Substitutions in a helical minibinder against a nuclear transport factor 2 family protein

An arginine on a loop of the target, a nuclear transport factor 2 family protein, marks this binding site. It lies near an aspartate and a helical stretch of hydrophobic side chains, and the binder is an 87-residue miniprotein that presents two helices to this surface. Every structure and effect described here is computed, and none comes from a binding measurement.

Target sequence: MTKAEAYVDAWRLGYKGDFFLVDQIYHVDYKSFDYRTGIEANLEDDKVITSTLNAVMTIGHFQIIYESEEFLCIECFVKRNYTEISGSEPDYAVRITAVHYQDGKIIAQKTSTNPLDFDPSEYFEWNWEDYE

Starting binder sequence: QKTEEEKEEEMKELVEFLKGVLKILLKIFEKPIEKYAKKIKKKKGGGDDDDEEEVKRKRRRLRRKLFDIMESILRILVKILQKKRNQ

The predicted pose of the binder on its target:
Amino acid sequence: MTKAEAYVDAWRLGYKGDFFLVDQIYHVDYKSFDYRTGIEANLEDDKVITSTLNAVMTIGHFQIIYESEEFLCIECFVKRNYTEISGSEPDYAVRITAVHYQDGKIIAQKTSTNPLDFDPSEYFEWNWEDYE
Amino acid sequence: QKTEEEKEEEMKELVEFLKGVLKILLKIFEKPIEKYAKKIKKKKGGGDDDDEEEVKRKRRRLRRKLFDIMESILRILVKILQKKRNQ
């Protein structure tokens, strides 16, 4: 199983509230860094944020950009559906995550999220329903 | 010292509170978005298909900016509330 496959498997379940696999791949000293606020976070903070945001977010297809022994760069597509809360149409984004490994576990990660003016599932020919 | 069951229950309570905050923020942001969209339509005079698409694009961009602010607020709240739980 590659690092990318383990990451995708863990967070596919994690975004649905099941962190069993997430707990197996993270280093005990793991920290994330949020560039918007400059706040360092731990895995428990990330779990709370993920569990909160999944009320309106669907994580779609993942693509591996680069993988090595100590590093993974992976992208995923995000759909944000506000319809039931505010009646607004959904929007889309791409998330690129740089993941650093130590002793076979994730010790740090950094994420950039960029908006998209198009539905990536139509462009890359996959379906959001497969990821809901 | 807390049990695994107590930790899980506290996390569920925190998530439910933050979901409530999320809903409120999204509803508060809807008014500025619609006000901005109406302002752009009045300025353009209406009736051009290119103008309608431009209004939709600008509305989406404003909504995205407001969502980024909302996520930043949530991340700050998580850090503050998690610090209080761990003291």
């Amino acid at each position: 199983m590659t690092k990318a496959e383990a990451y995708v498997d863990a967070w596919r379940l994690g975004y649905k509230g099941d962190f069993f696999l997430v707990d197996q791949i993270y280093h005990v000293d793991y920290k994330s860094f949020d560039y918007r606020t400059g706040i360092e976070a731990n895995l428990e903070d990330d779990k709370v944020i993920t569990s909160t945001l999944n009320a309106v977010m669907t994580i779609g297809h993942f693509q591996i950009i680069y993988e090595s022994e100590e590093f993974l760069c992976i992208e995923c597509f995000v759909k944000r559906n506000y319809t039931e809360i505010s009646g607004s149409e959904p929007d889309y984004a791409v998330r690129i995550t740089a993941v650093h490994y130590q002793d076979g576990k994730i010790i740090a990660q950094k994420t950039s999220t960029n908006p998209l003016d198009f539905d990536p599932s139509e462009y890359f020919e996959w379906n959001w329903e497969d990821y809901e | 010292q807390k049990t695994e069951e107590e930790k899980e229950e506290e996390m569920k309570e925190l998530v439910e509170f933050l979901k409530g905050v999320l809903k409120i923020l999204l509803k508060i942001f809807e008014k500025p978005i619609e006000k901005y969209a109406k302002k752009i339509k009045k300025k353009k005079g209406g009736g051009d298909d290119d103008d309608e698409e431009e209004v939709k694009r600008k509305r989406r961009r404003l909504r995205r900016k407001l969502f980024d602010i909302m996520e930043s607020i949530l991340r700050i709240l998580v850090k503050i509330l998690q610090k209080k739980r761990n003291q």

In the starting model, binder helix 1 runs along target V48, T52, V56 and I85. Helix 2 meets the arginine, target R36, and forms salt bridges with it and with several target aspartates. Each step makes one substitution in the parent sequence, meaning the best design so far, and is compared with it.

Step 1 is I76T in helix 2, where the isoleucine rests against target I39. Predicted affinity holds about level. The smaller threonine only grazes I39, which suggests that this hydrophobic contact contributes little. The parent sequence keeps I76.

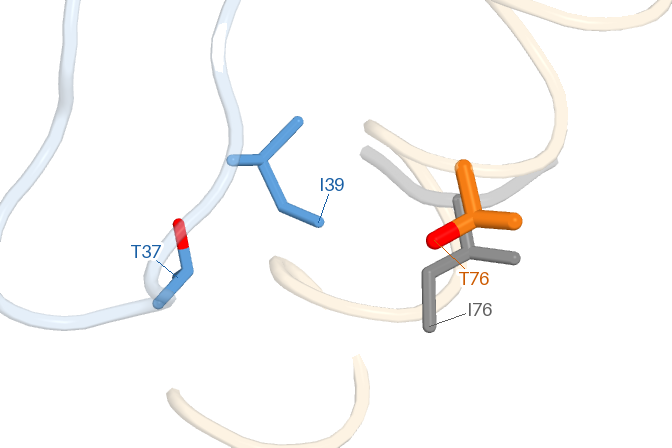
Binder I76T beside target T37 and I39, with the old side chain in gray, the new one in orange and target residues in blue. Dashes in these pictures mark polar contacts in a single prediction; the description keeps to bonds found in a majority of the models.

Step 2, R61H, replaces a helix 2 arginine that has no lasting contact with the target. There is little change in predicted affinity. Histidine finds no steady partner either, as expected for a position outside the interface, and the substitution is not kept.

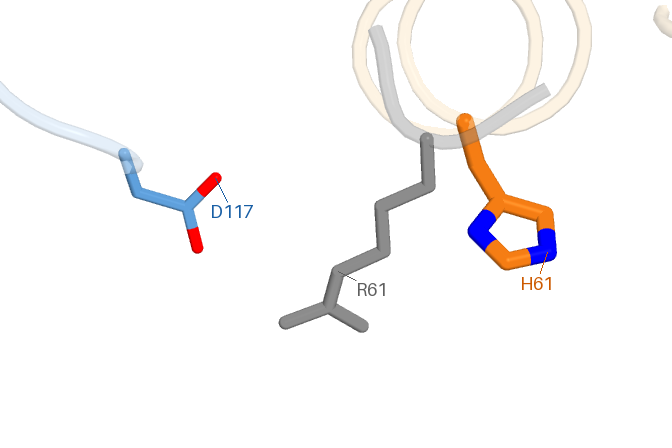
Binder R61H, drawn with target D117.

Step 3 is L74D. This helix 2 leucine lightly brushes target I49, T52 and L53. Predicted affinity falls sharply, and the binder can no longer be placed reliably on the target. The likely cause is the cost of stripping water from a carboxylate against a largely nonpolar surface, a cost that can be high even where the original contacts look slight. L74 stays.

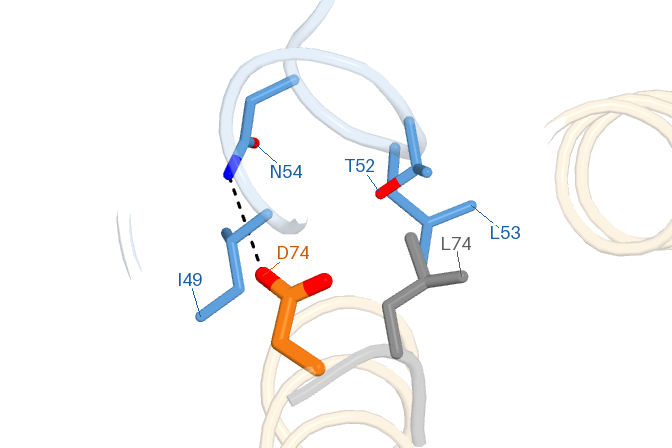
Binder L74D with target I49, T52, L53 and N54.

Step 4, S72D, changes a helix 2 serine that hydrogen bonds to target R36. Predicted affinity is essentially unchanged. The aspartate lies against target R36 and T37 and forms a salt bridge with the arginine, but it also comes close to target D34. Attraction and repulsion may roughly cancel, and the parent sequence retains serine.

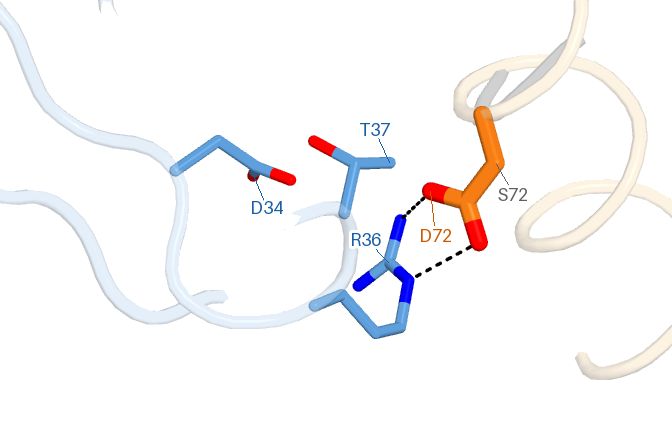
Binder S72D near target D34, R36 and T37.

Step 5 puts a longer acid, S72E, in place of the same serine and its hydrogen bond to target R36. Again predicted affinity hardly moves. Glutamate settles against target T37 without pairing with R36, so the serine's hydrogen bond appears dispensable. The substitution is set aside.

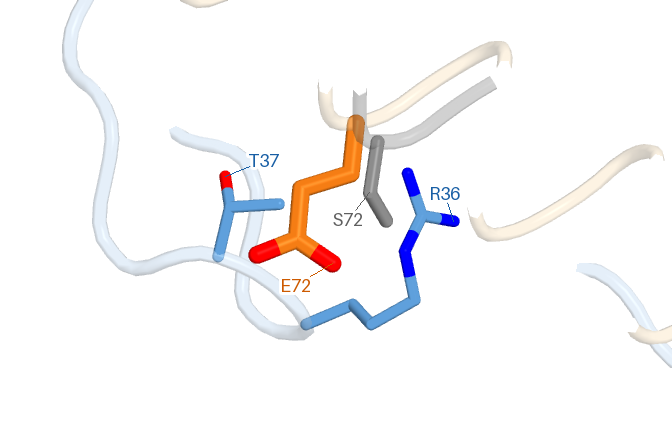
Binder S72E with target R36 and T37.

Step 6 is L26F in helix 1, where leucine contacts target Y82 and I85. Predicted affinity stays about where it is. Phenylalanine keeps Y82 and trades I85 for target V56, while binder E30 loses its hydrogen bond to target S88. There seems to be room for a larger hydrophobic group, with no net benefit, and L26 remains.

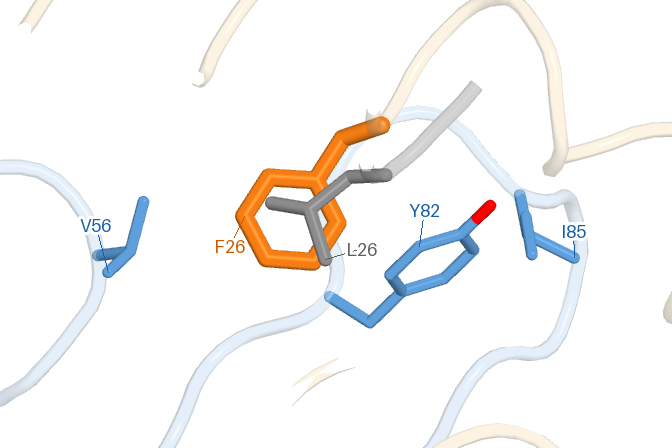
Binder L26F among target V56, Y82 and I85.

Step 7, F67W, enlarges a helix 2 aromatic residue that sits against target V56, R80 and Y82. Predicted affinity rises. Tryptophan keeps those partners and also reaches target L53 and M57, and elsewhere binder R60 gains a salt bridge to target D117. The broader indole ring probably fills this mostly hydrophobic part of the site more completely. The parent sequence now carries W67.

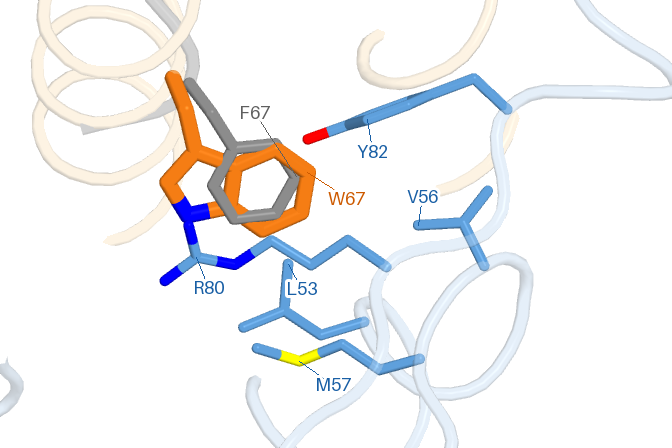
Binder F67W with target L53, V56, M57, R80 and Y82.

Step 8 is M11K, at a helix 1 methionine touching target F19, K47 and V48. Predicted affinity shows no clear shift. Lysine holds on to V48, loses F19 and brings its positive charge near K47. These contacts look less favorable and do not explain why the change is tolerated. M11 is retained.

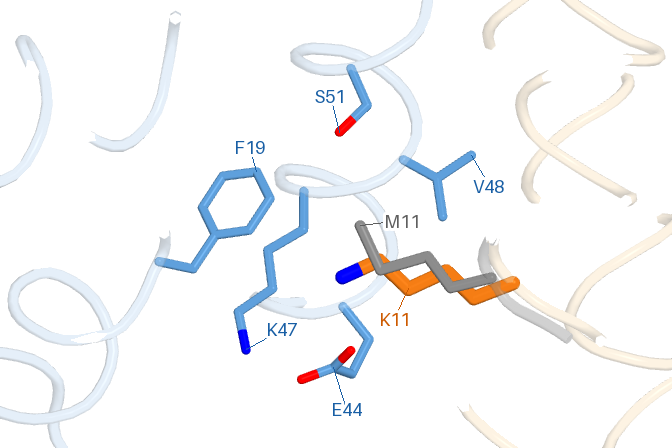
Binder M11K with target F19, E44, K47, V48 and S51.

Step 9, N86E, alters the far end of helix 2, where asparagine makes no persistent target contact. The substitution leaves predicted affinity much the same. Glutamate is likewise free of the target, and the loss of contact between binder L26 and target Y82 has no evident cost. The parent sequence is unchanged.

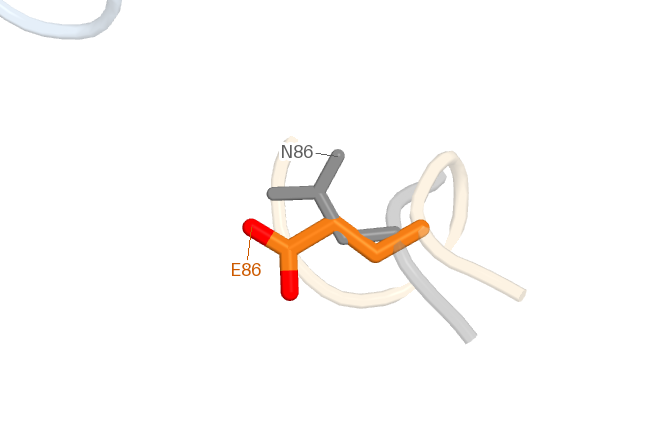
Binder N86E, with no target residue near enough to draw.

Step 10 is W67D, replacing the tryptophan that lies against target L53, V56, M57, R80 and Y82. Predicted affinity falls steeply, and no trustworthy bound arrangement emerges. Aspartate could in principle pair with R80, but removing the ring and placing a charge among nonpolar groups probably costs far more. The order of tryptophan, phenylalanine and then aspartate fits a need for a large hydrophobic surface. W67 stays.

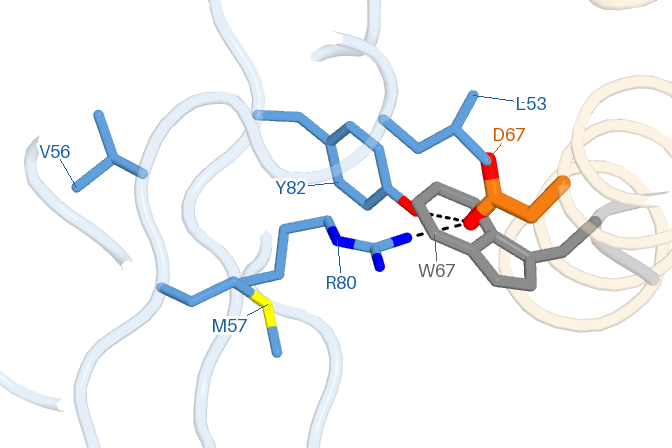
Binder W67D amid target L53, V56, M57, R80 and Y82.

Step 11 is L26K. In the current parent sequence, this leucine touches target V56, Y82 and I85. A large fall in predicted affinity follows. Lysine only skims V56, binder K27 leaves target I85, and the hydrogen bond from binder E30 to target S88 disappears. A new salt bridge from binder R60 to target E89 does not make up the difference. The patch appears poorly suited to a charged side chain, and lysine is rejected.

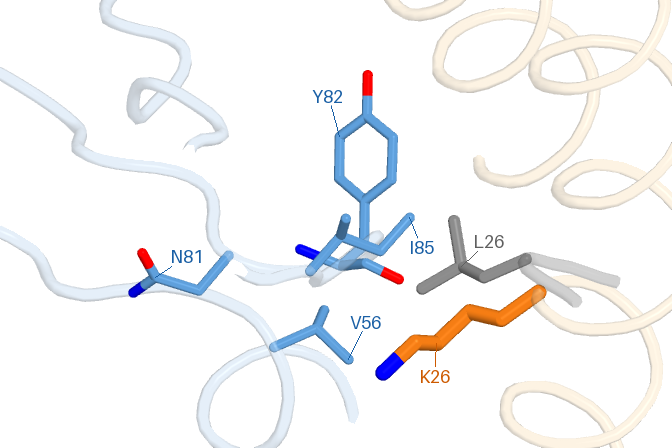
Binder L26K with target V56, N81, Y82 and I85.

Step 12 tries L26V at the same leucine, with its contacts to target V56, Y82 and I85. Predicted affinity falls, though less than with lysine. Valine still meets Y82 and I85 but no longer reaches V56. Together with the tolerated phenylalanine, this suggests that position 26 needs a nonpolar side chain at least as large as leucine. The parent sequence keeps L26.

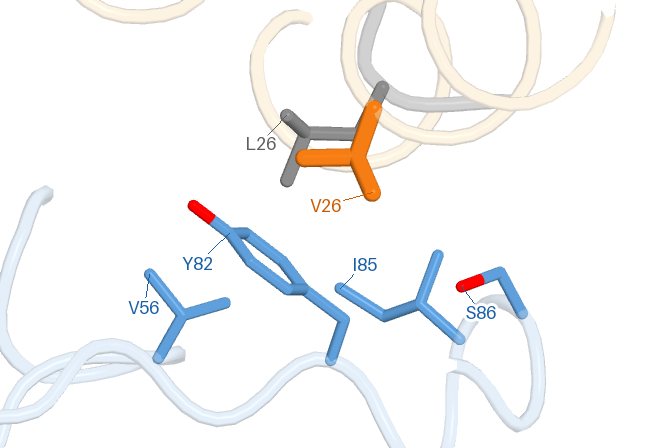
Binder L26V with target V56, Y82, I85 and S86.

Step 13, E71K, reverses a charge in helix 2. The glutamate forms a salt bridge with target R36, leans on target L53 and lies near target D34. Predicted affinity falls a long way. Lysine loses both the bridge and the L53 contact and ends up close to another positive residue, target R95. Exchanging attraction for repulsion is the likely cause, although lost packing may contribute. E71 is kept.

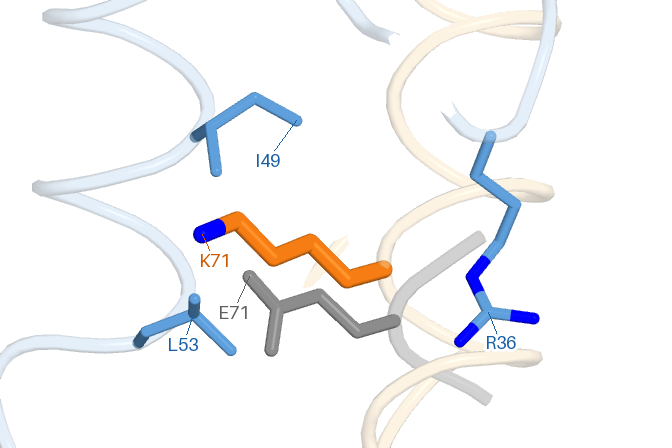
Binder E71K beside target R36, I49 and L53.

Step 14 is L22V, at a helix 1 leucine that contacts target T52 in the parent sequence. Here predicted affinity rises. Valine sits against target V56 instead, and on helix 2, binder M70, L74 and R64 gain packing against target L53, T52 and D91, respectively. Some helix 1 contacts with target Y82, I85 and S88 are lost. The shorter side chain may let helix 2 settle more closely, though the mixed changes leave this uncertain. V22 joins W67 in the parent sequence.

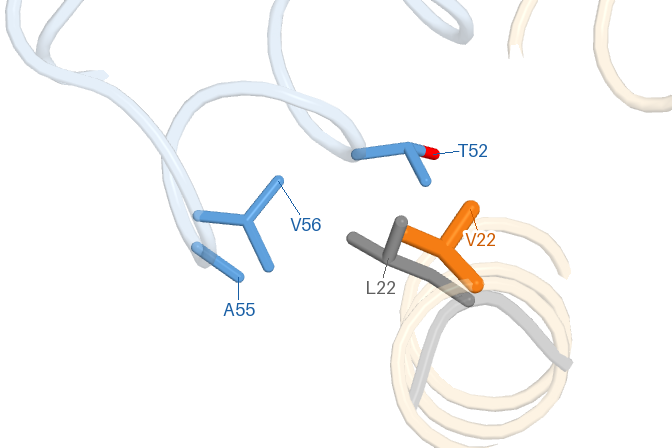
Binder L22V with target T52, A55 and V56.

Step 15, R75F, replaces a helix 2 arginine that forms a salt bridge with target D34, touches target I49 and sits near the like charge of target R36. Predicted affinity is about the same. Phenylalanine lies across target D34, T37, I39 and I49. Added packing and relief from repulsion plausibly offset the missing bridge. R75 remains.

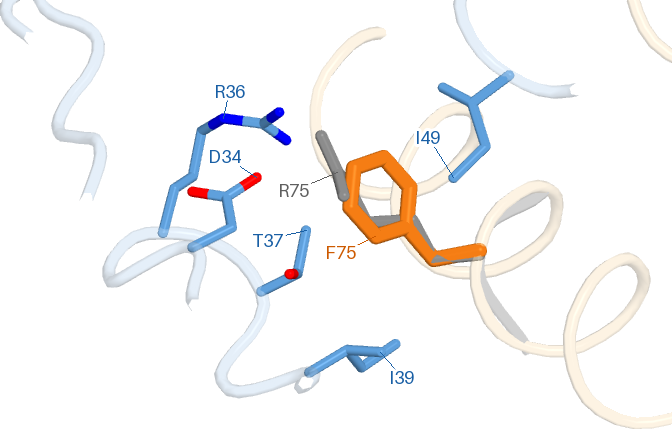
Binder R75F with target D34, R36, T37, I39 and I49.

Step 16 is S72T, at a serine that now makes only glancing contact with target R36, T37 and I39. No appreciable change in predicted affinity results. Threonine rests on T37, while binder E71 loses its salt bridge to R36 and approaches target T37 and D34. That bridge alone is therefore unlikely to account for the large effect of E71K. Threonine is not carried forward.

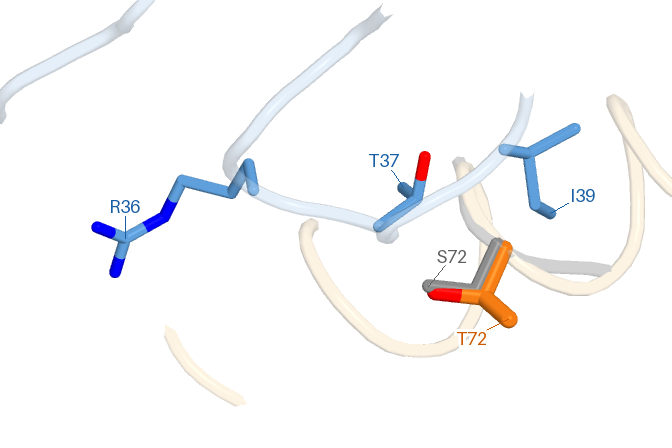
Binder S72T near target R36, T37 and I39.

Step 17 repeats I76T, now with V22 and W67 present and the isoleucine scarcely reaching target I39. Predicted affinity is steady once more. Threonine is just as marginal against I39, and binder S72 picks up a contact with target T37. Position 76 looks peripheral in both backgrounds, and the parent sequence stands.

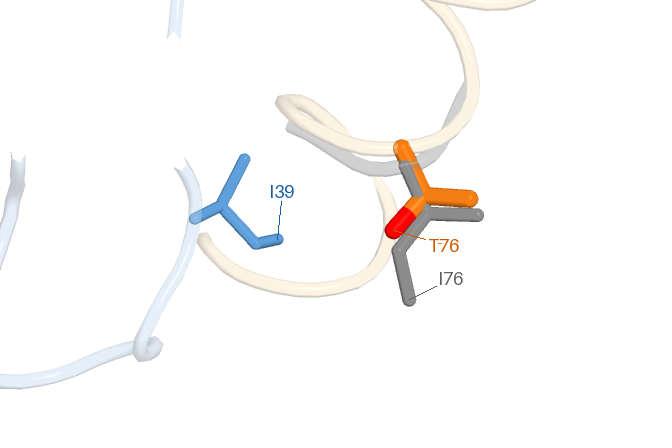
Binder I76T beside target I39.

The best design overall carries F67W and L22V. Its predicted affinity is higher than that of the starting binder, and its interface is modelled with confidence.

Final binder sequence: QKTEEEKEEEMKELVEFLKGVVKILLKIFEKPIEKYAKKIKKKKGGGDDDDEEEVKRKRRRLRRKLWDIMESILRILVKILQKKRNQ

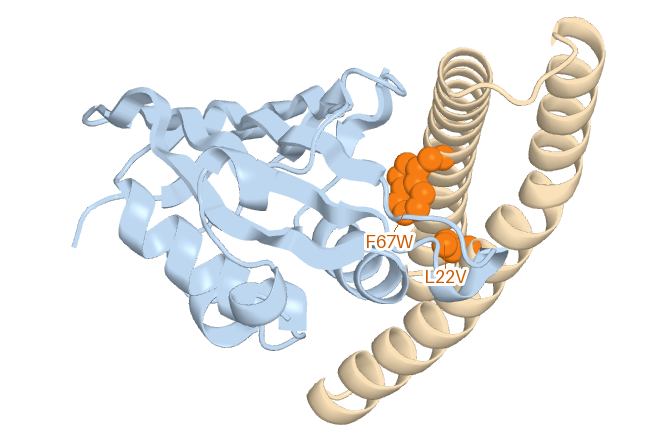
The whole final complex, with the target in pale blue, the binder in pale orange and the substituted side chains V22 and W67 as orange spheres.

The predictions favor a binder that covers the target's hydrophobic surface from I49, L53 and V56 across to Y82 and I85, with side chains sized to each position. Binder position 67 does best with a large aromatic ring, tryptophan ahead of phenylalanine. Position 26 suits leucine or phenylalanine, and position 74 suits leucine. Size preferences are local, since valine in place of leucine raises predicted affinity at 22 and lowers it one helical turn away at 26.

Around that core, the models favor glutamate over lysine at binder position 71, next to target R36. Binder R64 pairs with target D91 and D117 in the final model, though its contribution is untested. Binder positions 11, 61, 72, 75, 76 and 86 tolerate the substitutions tried without gaining from them. The changes to avoid, by these predictions, are charges in the hydrophobic core (aspartate at 67 or 74, lysine at 26), a shortened side chain at 26, and a positive charge at 71.